Engineer: What is the target, and what are the starting sequences? I have the delta subunit of DNA polymerase III from Rhodobacterales, possibly just one domain of it, and a nanobody as the binder.
Target sequence: MQDVLTLISSLKRPTLLVRTARHGIADYNRVVHLRRALKAETLPGPGQAIIKLMEIEAVVDQQRKTKRAEYSVAHHVEILVALMCEARILKSQKSARSAAMAEG
Starting nanobody: QVQLVESGGGLVRPGGSLRLSCAASGSTFSTYSFGWYRQAPGKQRELVARIGFLGITLYADSVKGRFTISRDNAKNAVYLQMNSLKPEDTAVYYCNADLPTDPSANYWGQGTQVTVSS

Structure prediction before any mutation:
Amino acid sequence: MQDVLTLISSLKRPTLLVRTARHGIADYNRVVHLRRALKAETLPGPGQAIIKLMEIEAVVDQQRKTKRAEYSVAHHVEILVALMCEARILKSQKSARSAAMAEG
Amino acid sequence: QVQLVESGGGLVRPGGSLRLSCAASGSTFSTYSFGWYRQAPGKQRELVARIGFLGITLYADSVKGRFTISRDNAKNAVYLQMNSLKPEDTAVYYCNADLPTDPSANYWGQGTQVTVSS
């Protein structure tokens, strides 16, 4: 599947978890929050970031489902906030490219 | 530890096809995310395609529609099918593996040369 935005929208997670993450969107700072979420010194572009975040999120969600001691709701929210925000950045980049083509 | 060995590079005419292979050994293949990168002389290394352990793929705009990344967990191999090759695809192609939950687990192969020329 080529469209990561569609994959993100199809994720099924508890409503409270998703609502909590949505509250974090407004305060998201890519340099601070994405670096922490990925534990990375060099930040990837939004497409690569989304893929890595989805992979990390899948591991964290499995920890939640299997009630592992290492599961952290705060960490899971952090990953989801970053995922939602990077998806918005990617969508914005695609819209800007389309607008530029229409103007030319 | 993961060791990556690329193969399948070579000389091909414009419009031709090549299939690159990346053999992975040393660790559990199915938990790793893989990608193909390329570097032409005098240019920075760039992402060509990436495939995660969930099967999600990402392609550079310049190769979308022409290249296909795939993985075979049973054979511990990652592939890049390259169709409709152009001279600007000429580069050394590198396989990369990383473990999403451990940033220090990031490995590169030695590369395989792809040359698209008449």

Analyst: Delta belongs to the clamp loader, which places the sliding clamp on DNA. The site to follow is mostly greasy helix surface: Leu38, Ile51, Met54, Ile56, Ala58 and Val59, with acidic Glu55 among them and basic Lys39 on a nearby loop. Both chains are numbered sequentially, not by an antibody scheme. No binding was measured here; structures and effects alike are what a structure prediction model puts out. For the starting nanobody, the model finds no placement it can trust.

Engineer: Then take the start as the current lead. The first variant carries F53I and I56W, both in CDR2. How does it do?

Analyst: It comes out behind in the prediction, so the start remains the lead. Neither Phe53 and Ile56 before nor Ile53 and Trp56 after can be placed reliably against the target. The contacts therefore offer no reason for the drop.

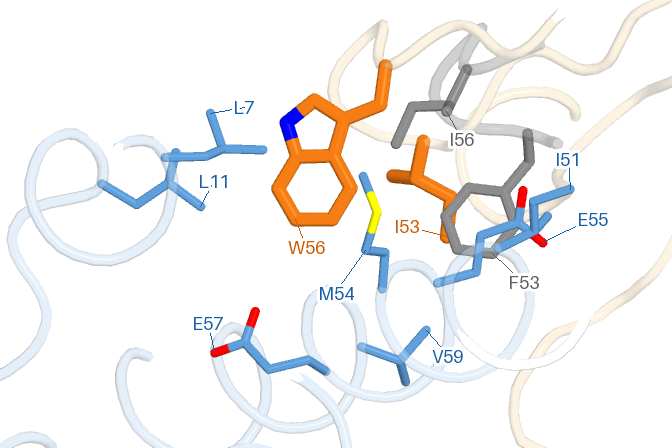
Close-up of F53I and I56W, with the old side chains gray, the new ones orange, and target residues including Leu7, Ile51, Met54 and Glu55 in blue. The close-ups each come from a single predicted structure, whose polar contacts are dashed; only those that persist from model to model count as bonds in the text.

Engineer: What if I56W is paired instead with P100V, in CDR3?

Analyst: The pair is predicted to be neutral, and the lead is unchanged. Proline is rigid and valine is not, but with no trustworthy pose on either side of the comparison, what position 100 does at the interface stays unknown.

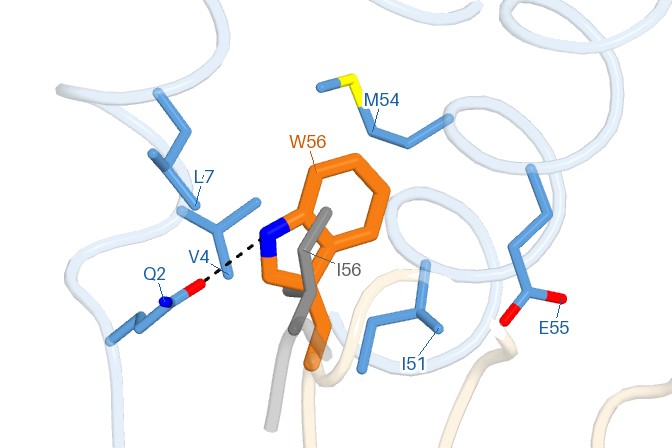
Close-up of I56W, with target residues including Val4, Leu7, Ile51 and Met54.

Engineer: I56W once more, now with D98E in CDR3?

Analyst: Predicted affinity is higher, and both changes carry forward into a new lead. There is now a pose to read: the binder's Trp56 lies against the target's Val4, Leu7 and Met54, and its Glu98 forms a salt bridge with the target's Lys52. A large aromatic suits a greasy surface, and opposite charges attract, so either change could plausibly help; the pair does not say which matters more.

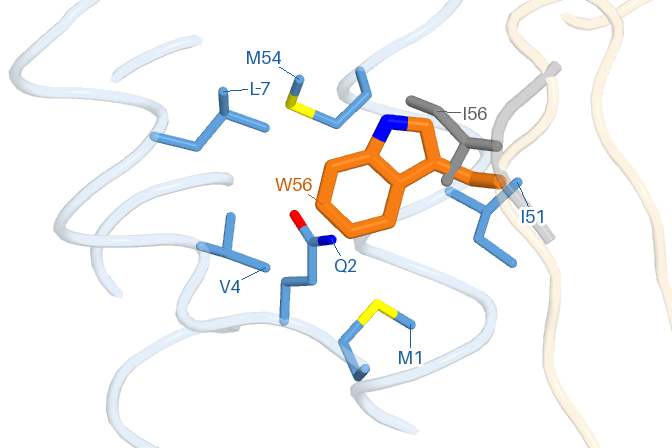
Close-up of I56W, with target residues including Val4, Leu7, Ile51 and Met54.

Engineer: On that lead, S33T in CDR1 and R50K in CDR2?

Analyst: The modelled interface deteriorates, and the lead stays. Ser33 only grazes Glu55, while Arg50 rests on the target's Gln48; in the variant neither contact can be read with confidence. Lysine keeps arginine's charge, so charge alone probably doesn't account for the loss.

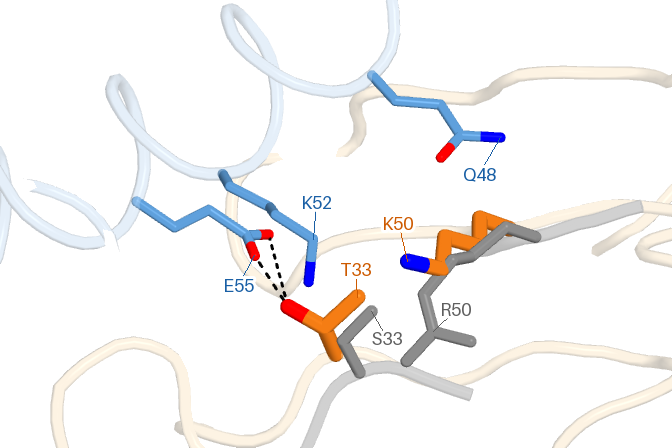
Close-up of S33T and R50K, with target residues Gln48, Lys52 and Glu55.

Engineer: F53K and L54N, side by side in CDR2?

Analyst: This variant falls far behind in the prediction and is dropped. In the lead, Phe53 sits against Glu55 and its backbone hydrogen-bonds to that residue, while Leu54 lightly touches Met54, Glu55 and Ala58. No reliable contacts remain for Lys53 or Asn54. Lysine might have been expected to like Glu55, so the likelier problem is the loss of greasy surface across the two positions.

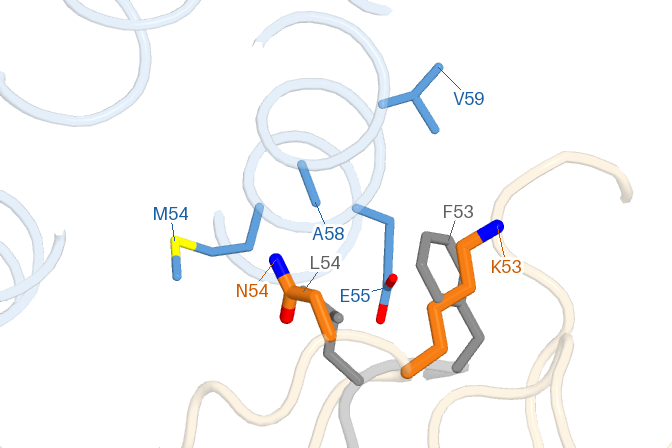
Close-up of F53K and L54N, with target residues Met54, Glu55, Ala58 and Val59.

Engineer: L58F in CDR2 with P103F in CDR3?

Analyst: Predicted affinity is lower, so the lead holds. Leu58 had been packed against the target's Gly47, Gln48 and Ile51, and Pro103 against Lys39. Both replacements are greasy but bulky, and the model cannot place either; size is a possible culprit.

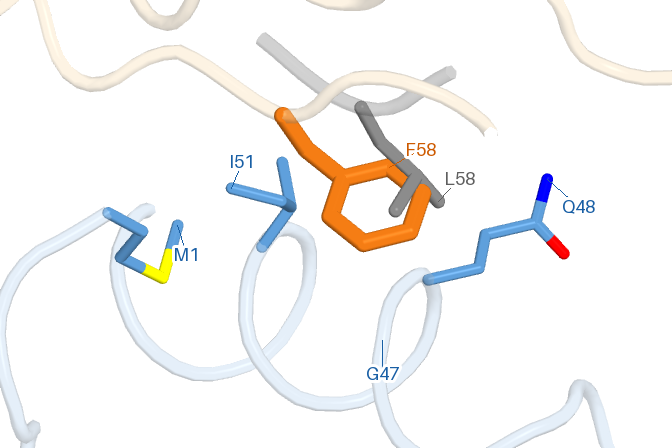
Close-up of L58F, with target residues Met1, Gly47, Gln48 and Ile51.

Engineer: R50Y with F53L, both in CDR2?

Analyst: Predicted to be deleterious; neither is kept. Arg50's contact with Gln48 and Phe53's packing and backbone hydrogen bond at Glu55 are no longer seen with confidence. Tyrosine gives up arginine's charge and leucine gives up phenylalanine's ring, but the pair can't show which loss counts.

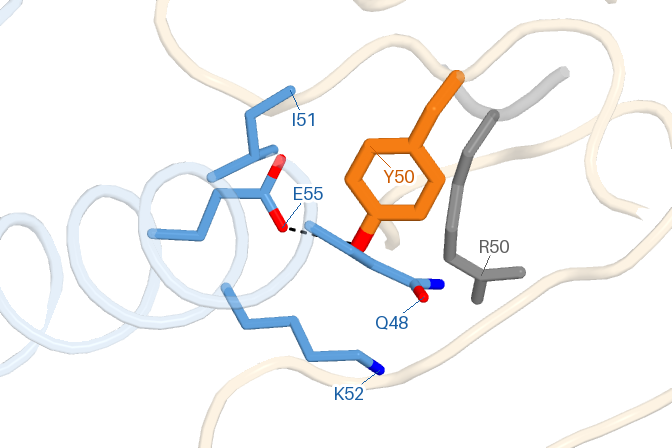
Close-up of R50Y, with target residues Gln48, Ile51, Lys52 and Glu55.

Engineer: Over to CDR3: P100H and T101W?

Analyst: Much lower predicted affinity, and the lead stands. Pro100 leans on Glu55 and Thr101 on Val59; the variant has no dependable pose in which to find either contact. Tryptophan is far larger than threonine, so crowding is one possible reason.

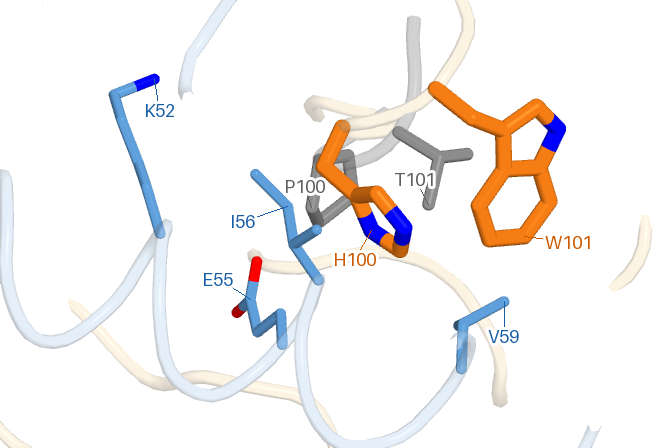
Close-up of P100H and T101W, with target residues Lys52, Glu55, Ile56 and Val59.

Engineer: F53I and P100V have each appeared before, with other partners. Together, on this lead?

Analyst: The modelled interface improves greatly, and both changes join the lead. Ile53 keeps the packing and backbone hydrogen bond at Glu55 that Phe53 had. Val100 touches Glu55 as Pro100 did, and adds Ile56 and Val59, a sensible match of greasy with greasy. The whole pose also shifts: Leu54 gains packing on Met54 and a backbone hydrogen bond to Glu55, and Trp56 reaches Ile51. In exchange, Tyr37 loses a hydrogen bond to Gln48, Arg50 its packing there, and Leu58 its contact with Gly47. The gain belongs to the pair, not to either change alone.

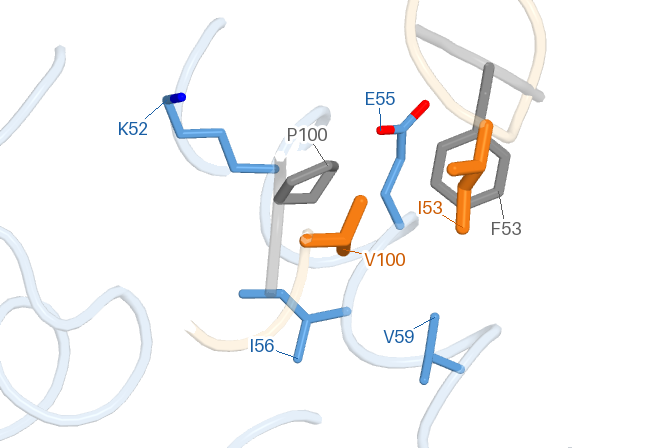
Close-up of F53I and P100V, with target residues Lys52, Glu55, Ile56 and Val59.

Engineer: From the new lead, V100T and T101F in CDR3?

Analyst: Far behind in the prediction, so both are discarded. Val100's contacts with Glu55, Ile56 and Val59, and Thr101's with Val59, give way to an unreliable pose. Threonine is close to valine in size but more polar, which may suit the greasy residues less; the larger Phe101 may also contribute.

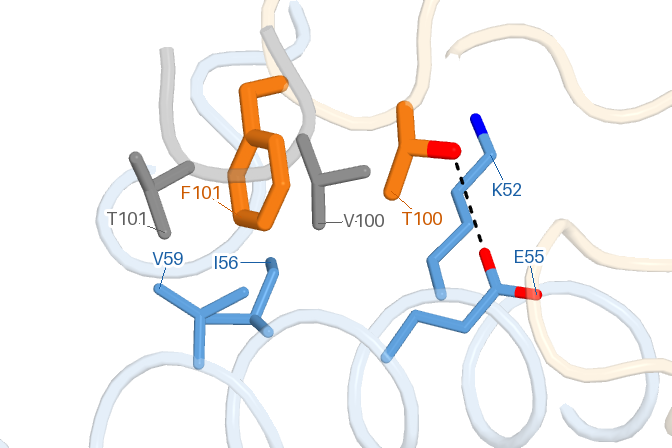
Close-up of V100T and T101F, with target residues Lys52, Glu55, Ile56 and Val59.

Engineer: What about I53F, which restores the original residue, alongside L54I?

Analyst: Strongly deleterious, by prediction, and the lead is untouched. Ile53 and Leu54 both pack on Glu55 and hydrogen-bond to it through their backbones, and Leu54 also covers Met54. None of that can be made out in the variant. Since both new residues are greasy, shape seems to matter here as well as polarity.

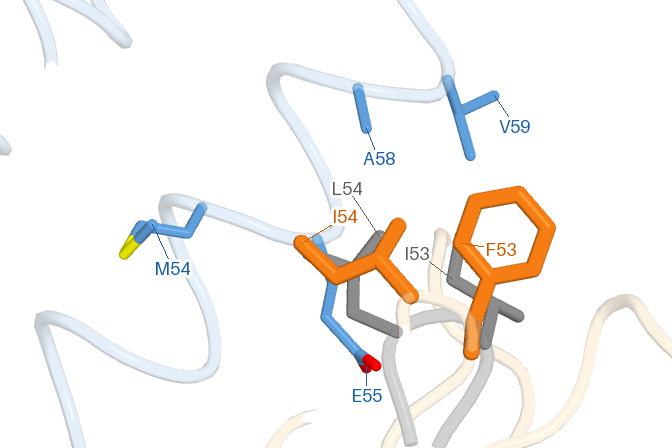
Close-up of I53F and L54I, with target residues Met54, Glu55, Ala58 and Val59.

Engineer: G52W with I53H, in the same loop?

Analyst: Predicted affinity drops sharply, and the lead stays. Gly52 merely brushes Glu55, and Ile53 makes its usual contacts there; neither replacement has a credible position. A tryptophan where there was no side chain at all is a plausible source of crowding, though I53H may share the blame.

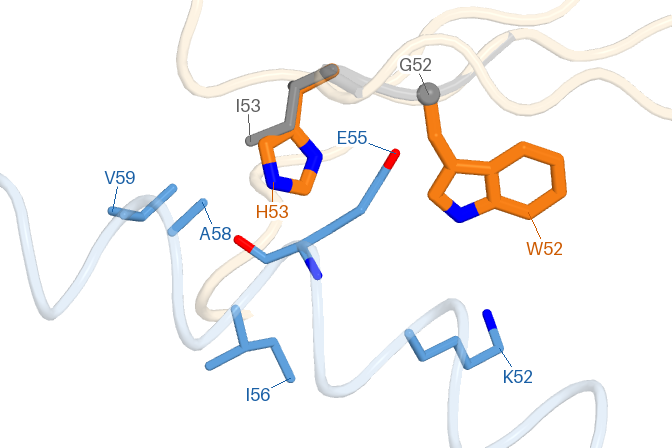
Close-up of G52W and I53H, the variant laid onto the earlier design's pose, with target residues including Glu55, Ala58 and Val59.

Engineer: G52E with the milder I53V?

Analyst: Again much worse in the prediction, and not adopted. The light touch of Gly52 and the firmer hold of Ile53, both on Glu55, are lost from confident view. Glu52 would put a negative charge near the target's own Glu55, which probably repels it.

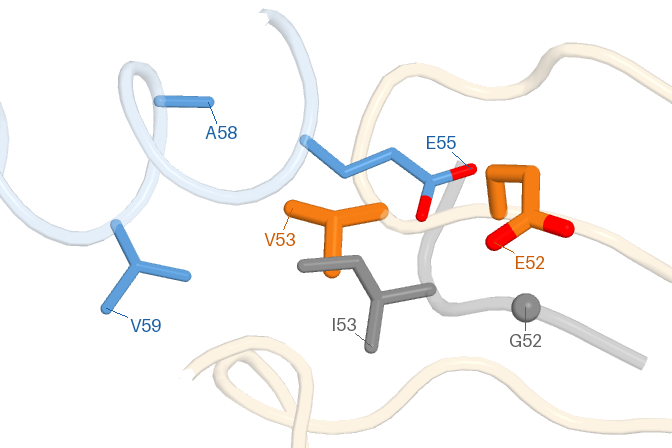
Close-up of G52E and I53V, with target residues Glu55, Ala58 and Val59.

Engineer: W56Y in CDR2 and T101L in CDR3?

Analyst: Predicted to be neutral, so the lead does not change. Tyr56 keeps Trp56's packing on Ile51 and Glu55, as one aromatic standing in for another. Leu101 still packs on Val59, adds Ile56, and gains a backbone hydrogen bond to Lys39. Those extra contacts bring no predicted advantage.

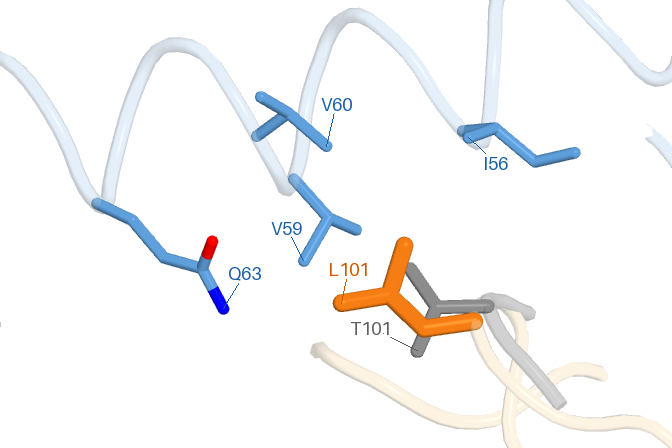
Close-up of T101L, with target residues Ile56, Val59, Val60 and Gln63.

Engineer: Two basic residues, I53K and V100R?

Analyst: The variant trails the lead by a wide margin in the prediction and goes no further. Ile53's hold on Glu55 and Val100's packing on Glu55, Ile56 and Val59 have no readable counterpart. Glu55 could attract a positive charge, but the greasy neighbors offer it little, which may be why the swap fails to pay.

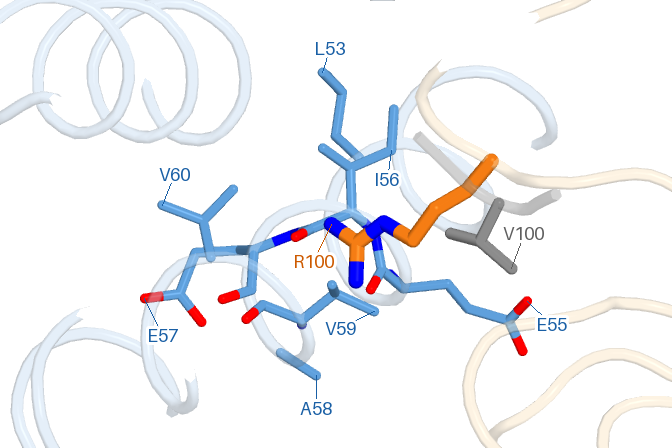
Close-up of V100R, the variant laid onto the earlier design's pose, with target residues including Glu55, Ile56 and Val59.

Engineer: I53T with W56I, which returns position 56 to its starting residue?

Analyst: Predicted affinity is far lower, and the lead remains. Ile53's contacts at Glu55 and Trp56's packing on Ile51 and Glu55 both vanish from any trustworthy pose. The variant trades greasy bulk for polarity at 53 and an aromatic for a smaller side chain at 56; either could hurt.

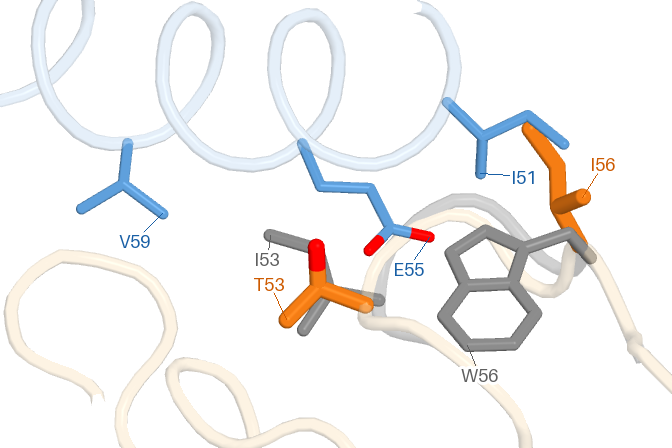
Close-up of I53T and W56I, with target residues Ile51, Glu55 and Val59.

Engineer: L54H in CDR2 and T101W in CDR3?

Analyst: A large predicted loss, and neither is retained. Leu54 gives up its readable contacts with Met54 and Glu55, and Thr101 its contact with Val59. Histidine is more polar than leucine, a poorer match for Met54, while Trp101 again brings much more bulk.

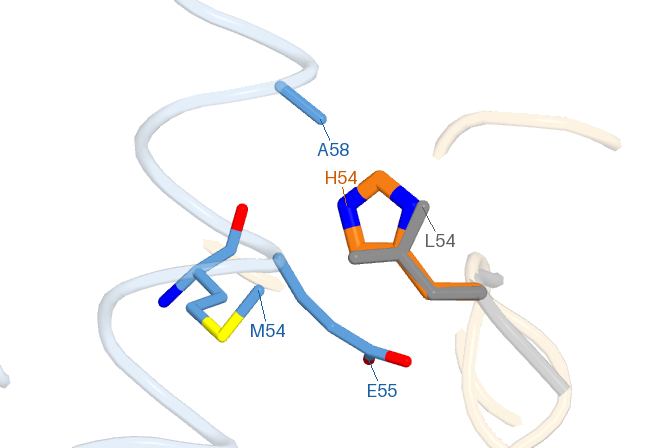
Close-up of L54H, the variant laid onto the earlier design's pose, with target residues Met54, Glu55 and Ala58.

Engineer: I53V returns, this time with T101H?

Analyst: It too comes out far behind in the prediction, leaving the lead as it was. The Ile53 contacts at Glu55 and the Thr101 contact with Val59 can no longer be placed. Valine is only slightly smaller than isoleucine, so the contacts don't explain so large a fall, and T101H may be part of it.

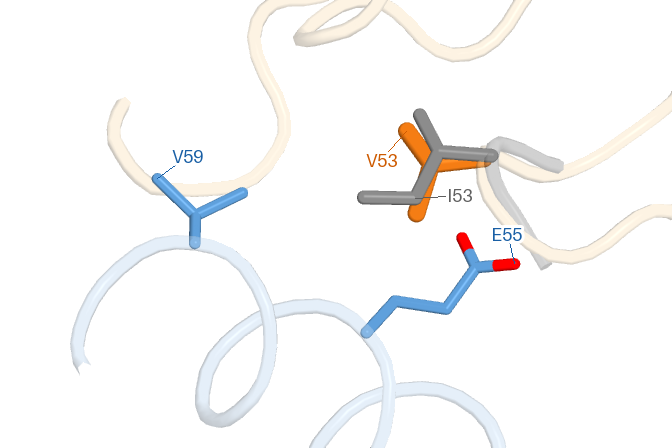
Close-up of I53V, the variant laid onto the earlier design's pose, with target residues Glu55 and Val59.

Engineer: F34M in CDR1 and L58D in CDR2?

Analyst: This variant comes out ahead in the prediction, and both changes enter the lead. Yet neither position has a lasting contact with the target, before or after, and Val100 even loses its packing on Glu55 and Ile56. The contacts don't explain the gain. Aspartate is at ease in water, so it may simply suit a position off the interface.

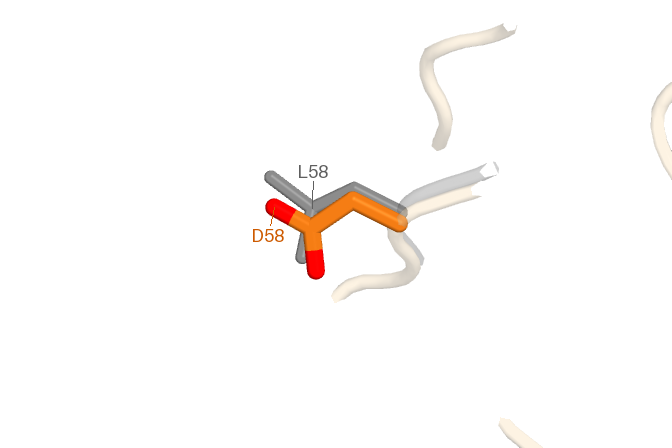
Close-up of L58D, with no target residue near enough to be drawn.

Engineer: Where does that leave the design?

Analyst: This last lead is the overall best, predicted to bind far better than the start, through an interface modelled with moderate confidence. It carries F34M, F53I, I56W, L58D, D98E and P100V.
Final nanobody: QVQLVESGGGLVRPGGSLRLSCAASGSTFSTYSMGWYRQAPGKQRELVARIGILGWTDYADSVKGRFTISRDNAKNAVYLQMNSLKPEDTAVYYCNAELVTDPSANYWGQGTQVTVSS

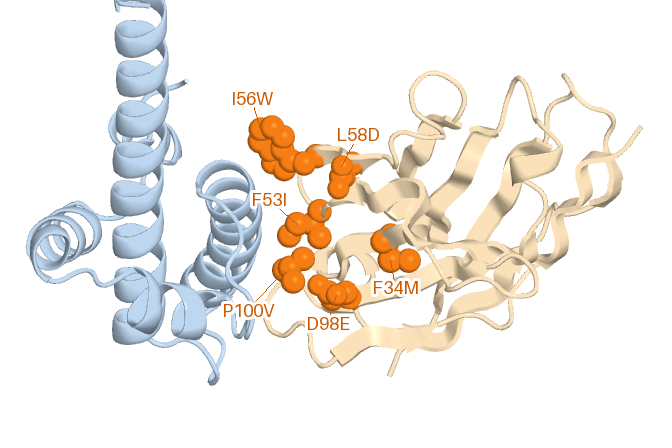
The whole final complex, target pale blue and binder pale orange, with the side chains that differ from the start as orange spheres.

Engineer: So what does this target want from a binder?

Analyst: The predictions favor a greasy CDR2 ridge over the helix around Glu55. Position 53 does best as isoleucine: phenylalanine, valine, threonine, histidine and lysine all fall far behind in the later lead, though always with a partner change. Leucine suits 54, next to Met54 and Glu55; isoleucine, histidine and asparagine fare badly there, with the same caveat. Position 56 wants a large aromatic, tryptophan or apparently tyrosine, against Ile51 and Glu55. Glycine at 52 is best left alone.

In CDR3, a compact greasy residue such as valine at 100 meets Val59, while threonine and arginine appear in much weaker predictions. Position 101, also on Val59, accepts threonine or leucine; variants with tryptophan, phenylalanine or histidine there do poorly. Thr31 also packs on Val59, and Asp102 on Lys39, but neither was varied. Glu98 arrived with a salt bridge to Lys52 that is not among the final contacts, so its role is uncertain.

What to avoid, then, is polar or charged side chains at 53, 54 and 100, and heavy bulk at 52 or 101. Away from the contacts, position 58 seems to tolerate a charge, though the reason for that last gain remains open.